The target was a DUF721 domain-containing protein from Candidatus Curtissbacteria.

Target sequence: MFTRIGSILKTTPGGRRNSGSFLALQVRQAAKGILDKILNDYPEDFAKKVKVKTFKGGVLTVVAPQLMSAELHMRSSGLKKDINKVLGNKLVNGIRFKSS

Starting antibody Fv, with heavy chain (HC) and light chain (LC) each numbered sequentially: VH: QVQLVQSGAEVKKPGSSVKVSCKASGYTFTSRFINWVRQAPGQGLEWMGEINMNNGNTYYNEKFKAKATITADKSTSTAYMELSSLRSEDTAVYYCARLPNLLFDAKSYWGQGTTVTVSS VL: DIQMTQSPSSLSASVGDRVTITCRASQDVNKLLNWYQQKPGKAPKLLIYYADKLQSGVPSRFSGSGSGTDFTFTISSLQPEDIATYFCQQSFYLETTFGGGTKVEIK

Modelled complex:
């Protein structure tokens, strides 16, 4: 079941900088849910090192072991579309991968 | 050895519901996703949705979002799919499967299929 | 939604013939494209993954190629046991999609 975060955000009161932090958390949680599909096929000790670190200015930052980064990067446009579909809005404009 | 065993064939009347089960054996917590795929008579394969067996998160094909409810019982390694408000066009074979989704894991496991026939 | 267009929808060939099936994705799926064989009454069986990699235990007469949007599946010398329907599947997106299938028959 896909959740439309965009409609939730439109109805959430208290639209301050804390609203931005709430959005970032929701984006990061959606991203982790999507990443879990890829991580399913990796050994647990590698999969646990993949972290969705930040979401700022439309850019999602993911930290991963260098050996996993090539596959994650290859999938970045697919991941971006999947995450935005779960969110119900085009909120993620890019994904940045950093070595852990 | 990973094995997916589905519940038996069902004959249902329009308007009723059906719940198909898919029990995984040899399946570990590191193999977390079960997919549901339907095949209407003489037709191709349609992905319906999937469930993360570890945390219960579900992802649906929008076409089937109002028709299907996917759940799991982690303690028995069993996934379920319930189809509601059955119509004759819901007559199909329903498979549970682990589908390949990464370049390093080529394994694909399919249940035997559950035939659901909807007729008056 | 990403569409997978498979052609031909059916074909008939003689034993020993080279058989070629194509699959076109409506969007770039890189090499995340699989090929399955389905015999009547059976679940699909994975033959080719990552566009061109042969699954363990699959005869070498089966092969795949392509990347991006255009993919080809080949049976180099058709055998009687190859009578089946063949499907492509993209696994690039969460909402995986299958091609419409190609029914292969012996003349």
């Amino acid at each position: 079941m896909f959740t439309r975060i965009g409609s939730i955000l439109k109805t959430t009161p208290g639209g301050r900088r804390n609203s931005g932090s709430f959005l970032a958390l929701q984006v990061r949680q959606a991203a982790k849910g999507i990443l879990d599909k890829i991580l399913n096929d990796y050994p647990e000790d590698f999969a646990k090192k993949v972290k969705v670190k930040t979401f700022k200015g439309g850019v999602l930052t993911v930290v991963a072991p260098q050996l996993m980064s090539a596959e994650l990067h290859m999938r970045s446009s697919g991941l971006k579309k999947d995450i935005n579909k779960v969110l119900g809005n085009k909120l993620v404009n890019g994904i940045r991968f950093k070595s852990s | 050895q990973v094995q997916l065993v589905q519940s038996g064939a069902e004959v249902k009347k329009p308007g009723s519901s059906v719940k198909v089960s898919c029990k995984a054996s040899g399946y570990t917590f590191t193999s977390r996703f079960i997919n549901w795929v339907r095949q209407a008579p003489g037709q191709g394969l349609e992905w319906m949705g999937e469930i993360n067996m570890n945390n219960g998160n579900t992802y649906y094909n929008e076409k089937f979002k109002a028709k299907a409810t996917i759940t799991a019982d982690k303690s028995t390694s069993t996934a379920y799919m319930e189809l509601s408000s059955l119509r004759s066009e819901d007559t199909a074979v329903y498979y549970c499967a682990r589908l390949p989704n990464l370049l390093f894991d080529a394994k694909s496991y399919w249940g035997q299929g559950t035939t659901v026939t909807v007729s008056s | 939604d990403i569409q997978m267009t498979q052609s031909p929808s059916s074909l008939s060939a003689s034993v020993g013939d080279r058989v070629t099936i194509t699959c076109r994705a409506s969007q770039d799926v890189n090499k995340l494209l699989n090929w399955y064989q389905q015999k009547p009454g059976k679940a699909p069986k994975l033959l080719i993954y990552y566009a061109d990699k042969l699954q363990s235990g699959v005869p070498s007469r089966f092969s795949g190629s392509g990347s991006g949007t255009d993919f080809t599946f080949t049976i180099s010398s058709l055998q009687p046991e190859d009578i089946a329907t063949y499907f492509c599947q993209q696994s690039f997106y969460l909402e995986t999609t299958f091609g419409g299938g190609t029914k292969v028959e012996i003349k």

Every structure and binding effect described here was computed rather than measured.

The first variant combined HC Y59D and LC L94I. HC Y59 had hydrogen-bonded to the backbone of target G33 and rested against I34 and V86, while LC L94 had touched target I34, K37 and D82. Predicted affinity decreased sharply, so the starting design remained the baseline, the running best. The variant could not be placed reliably on the target. A carboxylate probably suited the hydrophobic I34 and V86 poorly, although the differently branched isoleucine may also have contributed.

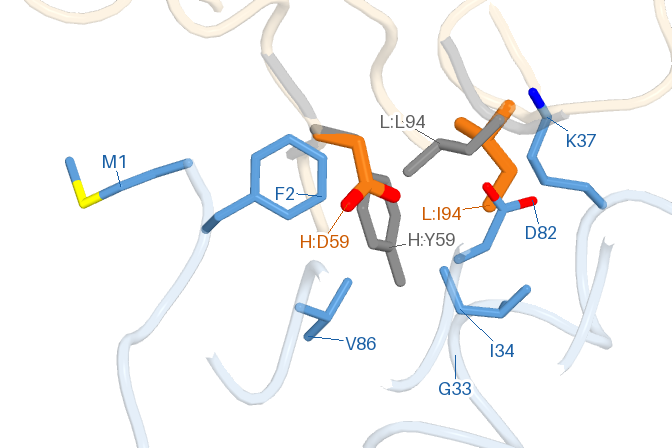
HC Y59D and LC L94I laid onto the baseline pose, with old side chains gray, new ones orange, and target residues, including G33, I34, K37, D82 and V86, blue. Throughout, dashed lines are the polar contacts of just the one model drawn; the text goes by what most predictions agree on, which may be fewer bonds.

Next, HC D105N was paired with LC N30E. HC D105 had sat against the like-charged target D41, and LC N30 against target M74. The pair caused a large decrease in predicted affinity and was dropped. With no dependable model of the complex, contacts could not show which edit was responsible.

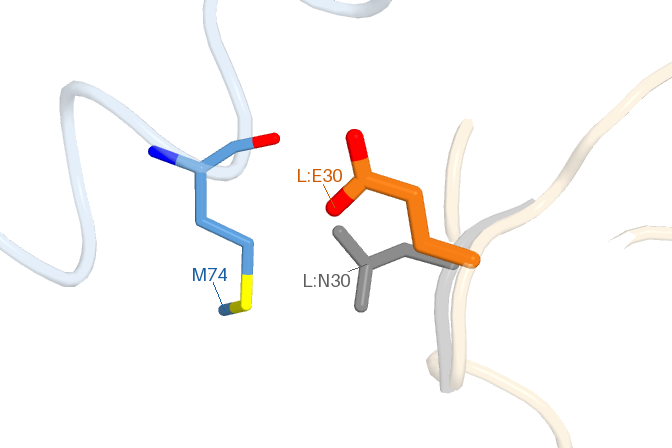
LC N30E laid onto the baseline pose, beside target M74.

HC R32L replaced an arginine that had touched target N40 and hydrogen-bonded to it through its own backbone. Predicted affinity decreased, and the arginine stayed. The binding geometry was again uncertain, but a shorter, nonpolar side chain may have been a poor match for this polar, acidic stretch of the target.

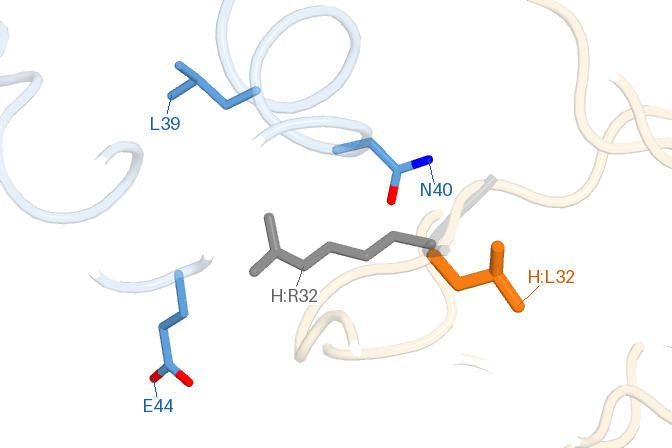
HC R32L with target L39, N40 and E44.

HC D105N was then made alone, changing the aspartate that lay against target D41. Predicted affinity increased, and this variant became the baseline. HC N105 made no lasting target contact, while the backbone of HC L102 gained a hydrogen bond to D41. The likely benefit was relief of repulsion between two carboxylates. The result also pointed to LC N30E as the probable liability in the earlier pair.

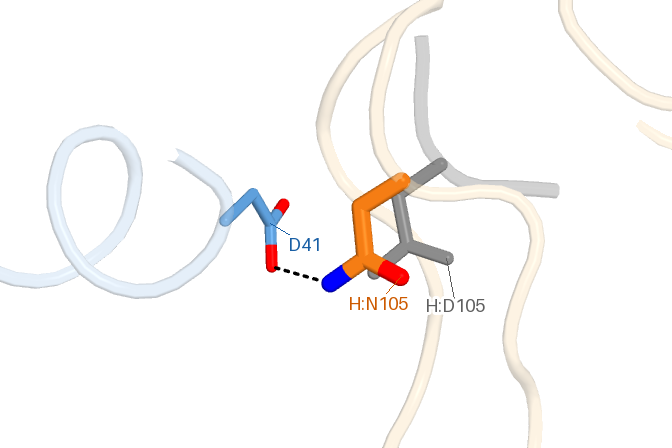
HC D105N with target D41.

HC F33K put a lysine where an aromatic ring had lain across target D36, K37 and N40. The edit decreased predicted affinity and was not kept. The lysine formed a salt bridge with target D41 and a hydrogen bond to the K37 backbone, but the binder shifted. HC E50 lost its salt bridge to K37, and HC Y59 its bond to G33. The new ion pair apparently did not repay the loss of established contacts nearby.

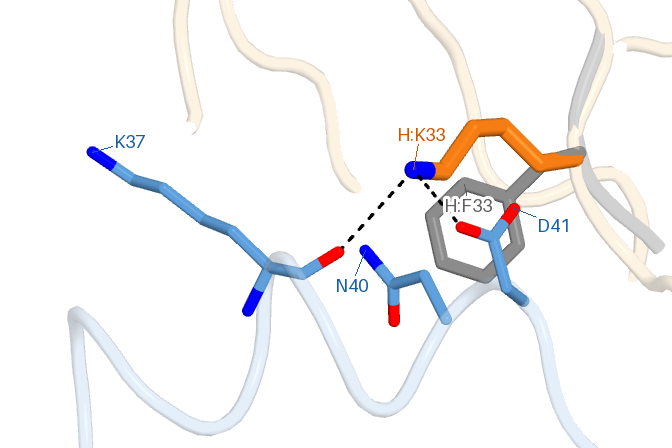
HC F33K with target K37, N40 and D41, the old binder laid onto the new pose.

LC F92G and LC Y93F changed neighbouring aromatics, the first of which had touched target R75 and G78, and the second G78 and K81. A decrease in predicted affinity followed, leaving the baseline as it was. LC F93 preserved the tyrosine's contacts, whereas LC G92 only grazed target G78 and D82. HC N101 and L102 also lost their backbone bonds to target D41. Glycine may have cost packing and loosened the loop, though neither edit was tested alone.

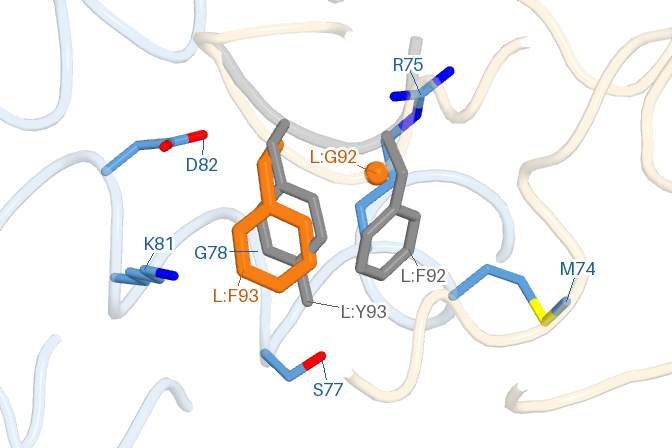
LC F92G and Y93F with target residues including R75, G78, K81 and D82.

Another variant joined HC N57L to LC F92M. HC N57 had made no consistent contact, and LC F92 had rested on target R75 and G78. Together the edits increased predicted affinity, and both entered the baseline. HC L57 now reached target G33, and LC M92 kept the ring's contacts, although backbone bonds from HC L102 to target D41 and from LC L94 to target K37 disappeared. Glycines leave shallow patches on a helix that nonpolar side chains can cover, so either edit could have improved the fit.

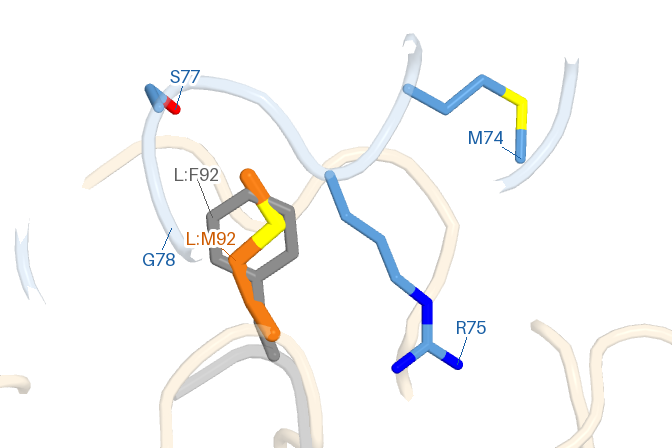
LC F92M with target M74, R75, S77 and G78.

HC E50Y and HC Y59L came next. The glutamate had formed a salt bridge with target K37, and the tyrosine had engaged target G33, I34 and V86. Predicted affinity decreased steeply, and both edits were discarded. HC Y50 still touched K37 but could not pair with its charge, and HC L59 had no stable contact. Losing two neighbouring anchors at once plausibly explained the size of the drop.

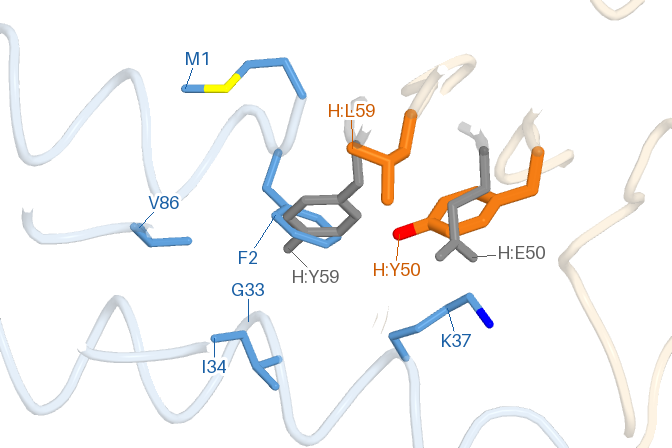
HC E50Y and Y59L with target residues including G33, I34, K37 and V86.

HC L99N was combined with LC L94Y. HC L99 had only brushed target D41, whereas LC L94 had nestled among target I34, K37 and D82. The result was a large decrease in predicted affinity, so both leucines stayed. The new residues kept the same partners, but the binder moved. HC Y59 came away from I34 and V86, and HC N101 lost its backbone bond to target R75. The bulkier tyrosine may have pushed the interface out of register, though an effect of HC N99 could not be excluded.

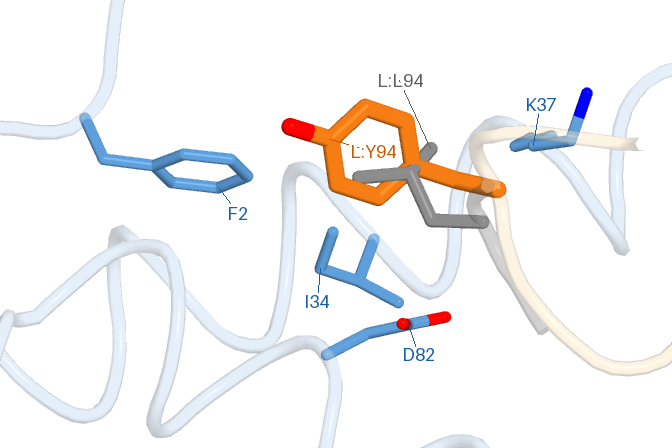
LC L94Y with target F2, I34, K37 and D82.

LC S91V altered a serine that had made only glancing contact with target R75. Predicted affinity was essentially unchanged, and the serine was retained. Valine made equally little contact, which probably explained the tolerance. A new salt bridge between HC R32 and target D36 brought no evident net benefit.

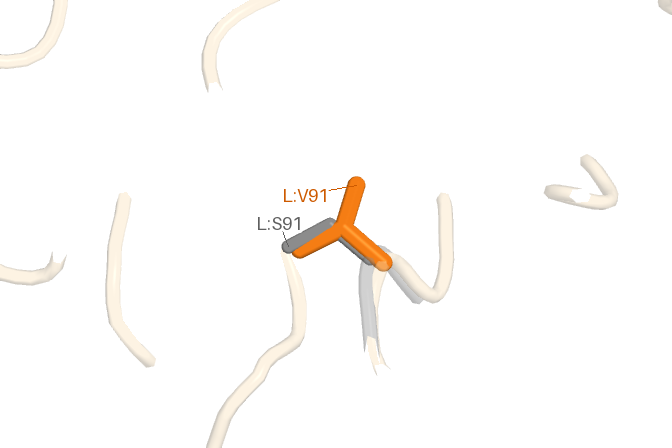
LC S91V, with no target residue near enough to be drawn.

HC L102S exchanged a leucine lying against target D41 and Y42 for a small polar residue. Predicted affinity increased, and the edit was carried forward. HC S102 hydrogen-bonded to D41 through both its side chain and its backbone. Elsewhere, HC R32 gained a bond to the backbone of target Y42, and LC N30 and L32 settled against target M74. A hydroxyl probably served the D41 carboxylate better than a hydrocarbon could, and its small size may have let the surrounding loops seat more closely.

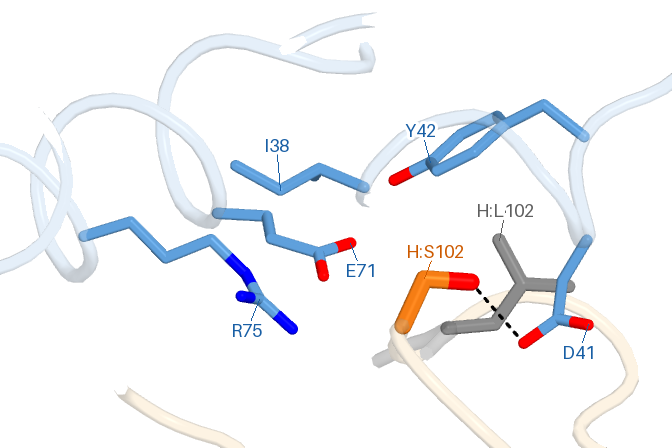
HC L102S with target I38, D41, Y42, E71 and R75.

HC R32K changed an arginine that by now hydrogen-bonded to the backbones of target L39, N40 and Y42. Predicted affinity held roughly steady, and the baseline stood. Lysine lost those bonds and merely skimmed N40, so they seemed to be worth less than they looked. Given the earlier result with leucine, a long, positively charged side chain may have mattered more than any particular bond.

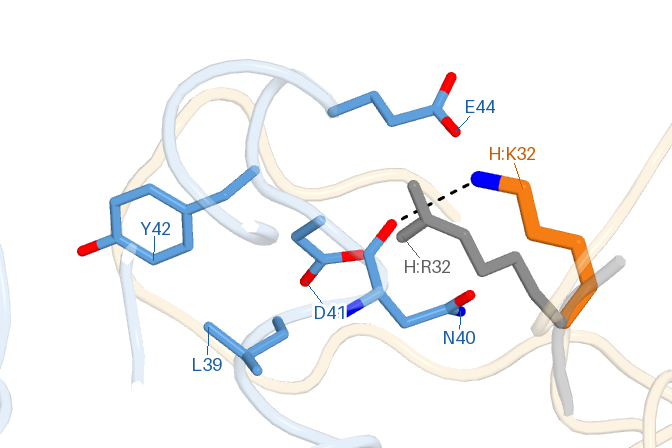
HC R32K with target L39, N40, D41, Y42 and E44.

HC F104S removed a ring that had leaned on target Y42 and P43. This left predicted affinity about the same, and the edit was not adopted. Serine made no persistent contact, but HC N101 now touched target I38 and HC K107 reached D41, while some LC packing on target M74 was lost. Either the ring contributed little or the new contacts compensated for it.

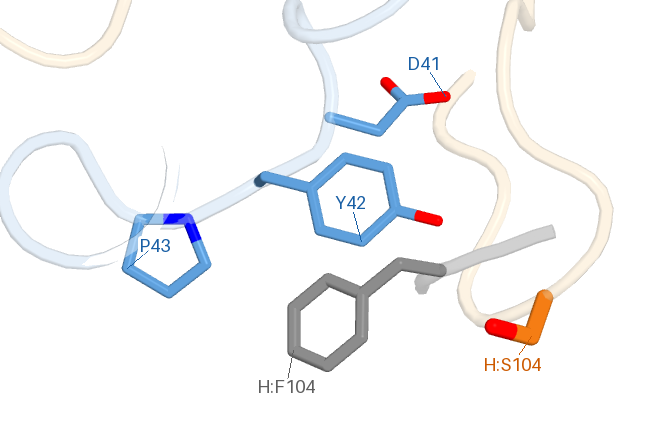
HC F104S with target D41, Y42 and P43.

LC N30H revisited the asparagine beside target M74. There was no clear change in predicted affinity, and the asparagine stayed. Histidine kept the M74 contact, although HC R98 lost a bond to the backbone of target N40. Since a larger residue fitted here, the suspected trouble with glutamate was more likely its charge than its size.

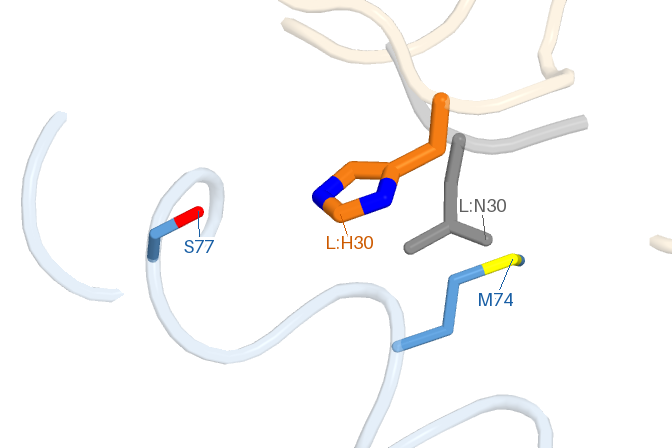
LC N30H with target M74 and S77.

HC L57M replaced the leucine that had covered target G33. Predicted affinity stayed about level, so the baseline kept leucine. Methionine found no steady partner, suggesting that this contact with G33 was dispensable.

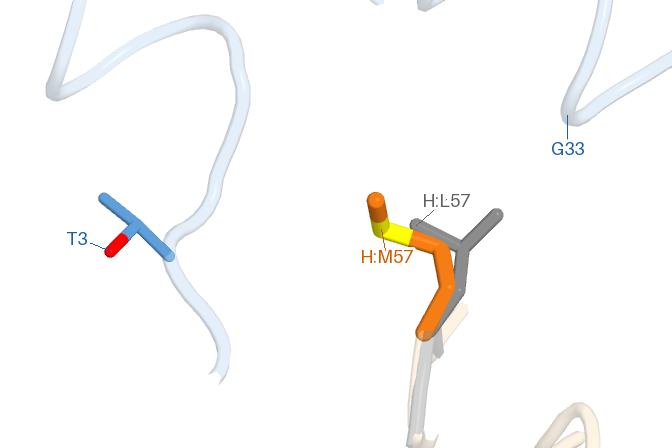
HC L57M with target T3 and G33.

HC Y59L was then made by itself. In this baseline the tyrosine had hydrogen-bonded to the backbones of target G33 and I34 while lying against I34 and V86. Predicted affinity decreased, and the edit was set aside. Leucine gave up those contacts and touched target F2 instead, and HC L57 moved from G33 to target R4. Hydrophobicity alone seemed insufficient where tyrosine had supplied both a ring for packing and a hydroxyl that reached the backbone.

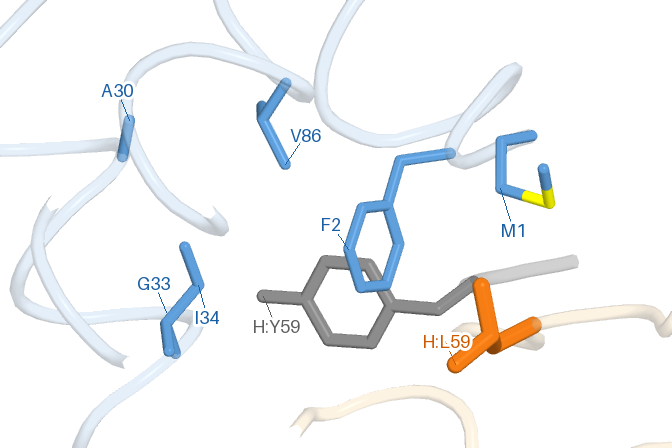
HC Y59L with target residues including F2, G33, I34 and V86.

HC R32K returned alongside HC F104Y. The arginine had bonded to the backbones of target L39, N40 and Y42, and the phenylalanine had touched Y42 and P43. The pair made little difference to predicted affinity and was not carried forward. Lysine retained only the N40 bond, tyrosine reproduced the ring's contacts, and HC R98 lost its bond to the N40 backbone. Both edited positions appeared to accept conservative changes.

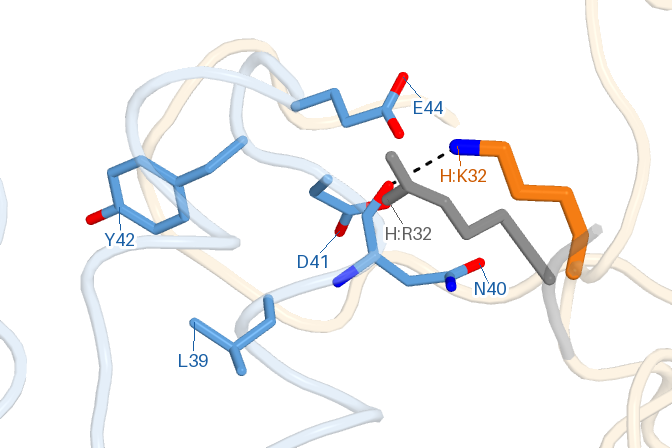
HC R32K with target L39, N40, D41, Y42 and E44.

HC L57N restored the starting asparagine in place of the leucine on target G33. Predicted affinity was much the same, and leucine remained in the baseline. Asparagine made no lasting contact, and the bonds from HC F33 to target N40 and from HC Y59 to target I34 were lost. This neutral reversal hinted that LC F92M had supplied the earlier joint gain, although HC L102S had since changed the context.

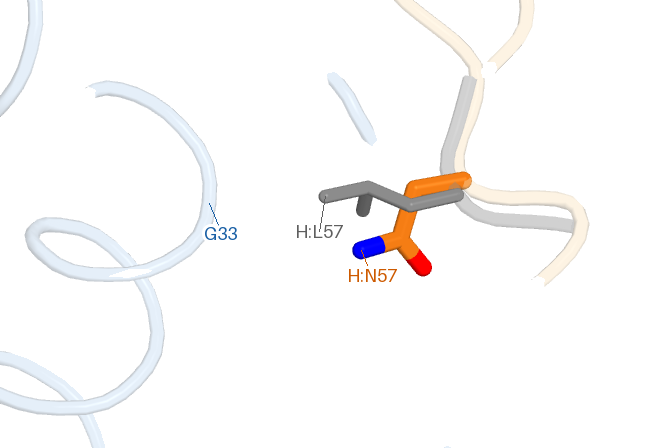
HC L57N with target G33.

The best design overall carried HC N57L, HC L102S, HC D105N and LC F92M. Its predicted affinity was far higher than that of the starting design, and its interface was modelled with confidence.

Final sequence: VH: QVQLVQSGAEVKKPGSSVKVSCKASGYTFTSRFINWVRQAPGQGLEWMGEINMNNGLTYYNEKFKAKATITADKSTSTAYMELSSLRSEDTAVYYCARLPNSLFNAKSYWGQGTTVTVSS VL: DIQMTQSPSSLSASVGDRVTITCRASQDVNKLLNWYQQKPGKAPKLLIYYADKLQSGVPSRFSGSGSGTDFTFTISSLQPEDIATYFCQQSMYLETTFGGGTKVEIK

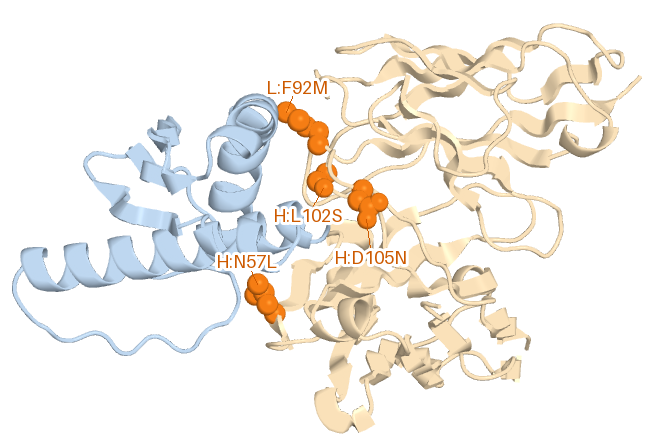
The whole final complex, with the target pale blue, the binder pale orange and side chains that differ from the start as orange spheres.

The predictions favored a binder that met target D41 with hydrogen-bond donors and positive charge. That meant a small hydroxyl at HC 102 and a neutral residue at HC 105, alongside the salt bridge from HC R98. Along the target helix bearing G33 to N40, they favored tyrosine at HC 59, an aromatic ring at HC 33 and arginine or lysine at HC 32. An acid at HC 50 facing target K37 and a leucine at LC 94 also appeared important, though both were changed only in paired edits.

On the target helix bearing M74 to K81, the predictions leaned toward an uncharged residue at LC 30, a substantial nonpolar side chain such as methionine at LC 92, and a retained ring at LC 93. That evidence was less direct, and LC M92 was not among the final design's firm contacts. HC 57, HC 104 and LC 91 tolerated the substitutions tried. The changes to avoid were negative charge beside target D41, loss of the rings at HC 33 and HC 59, and probably an acid at LC 30, glycine at LC 92 or extra bulk at LC 94.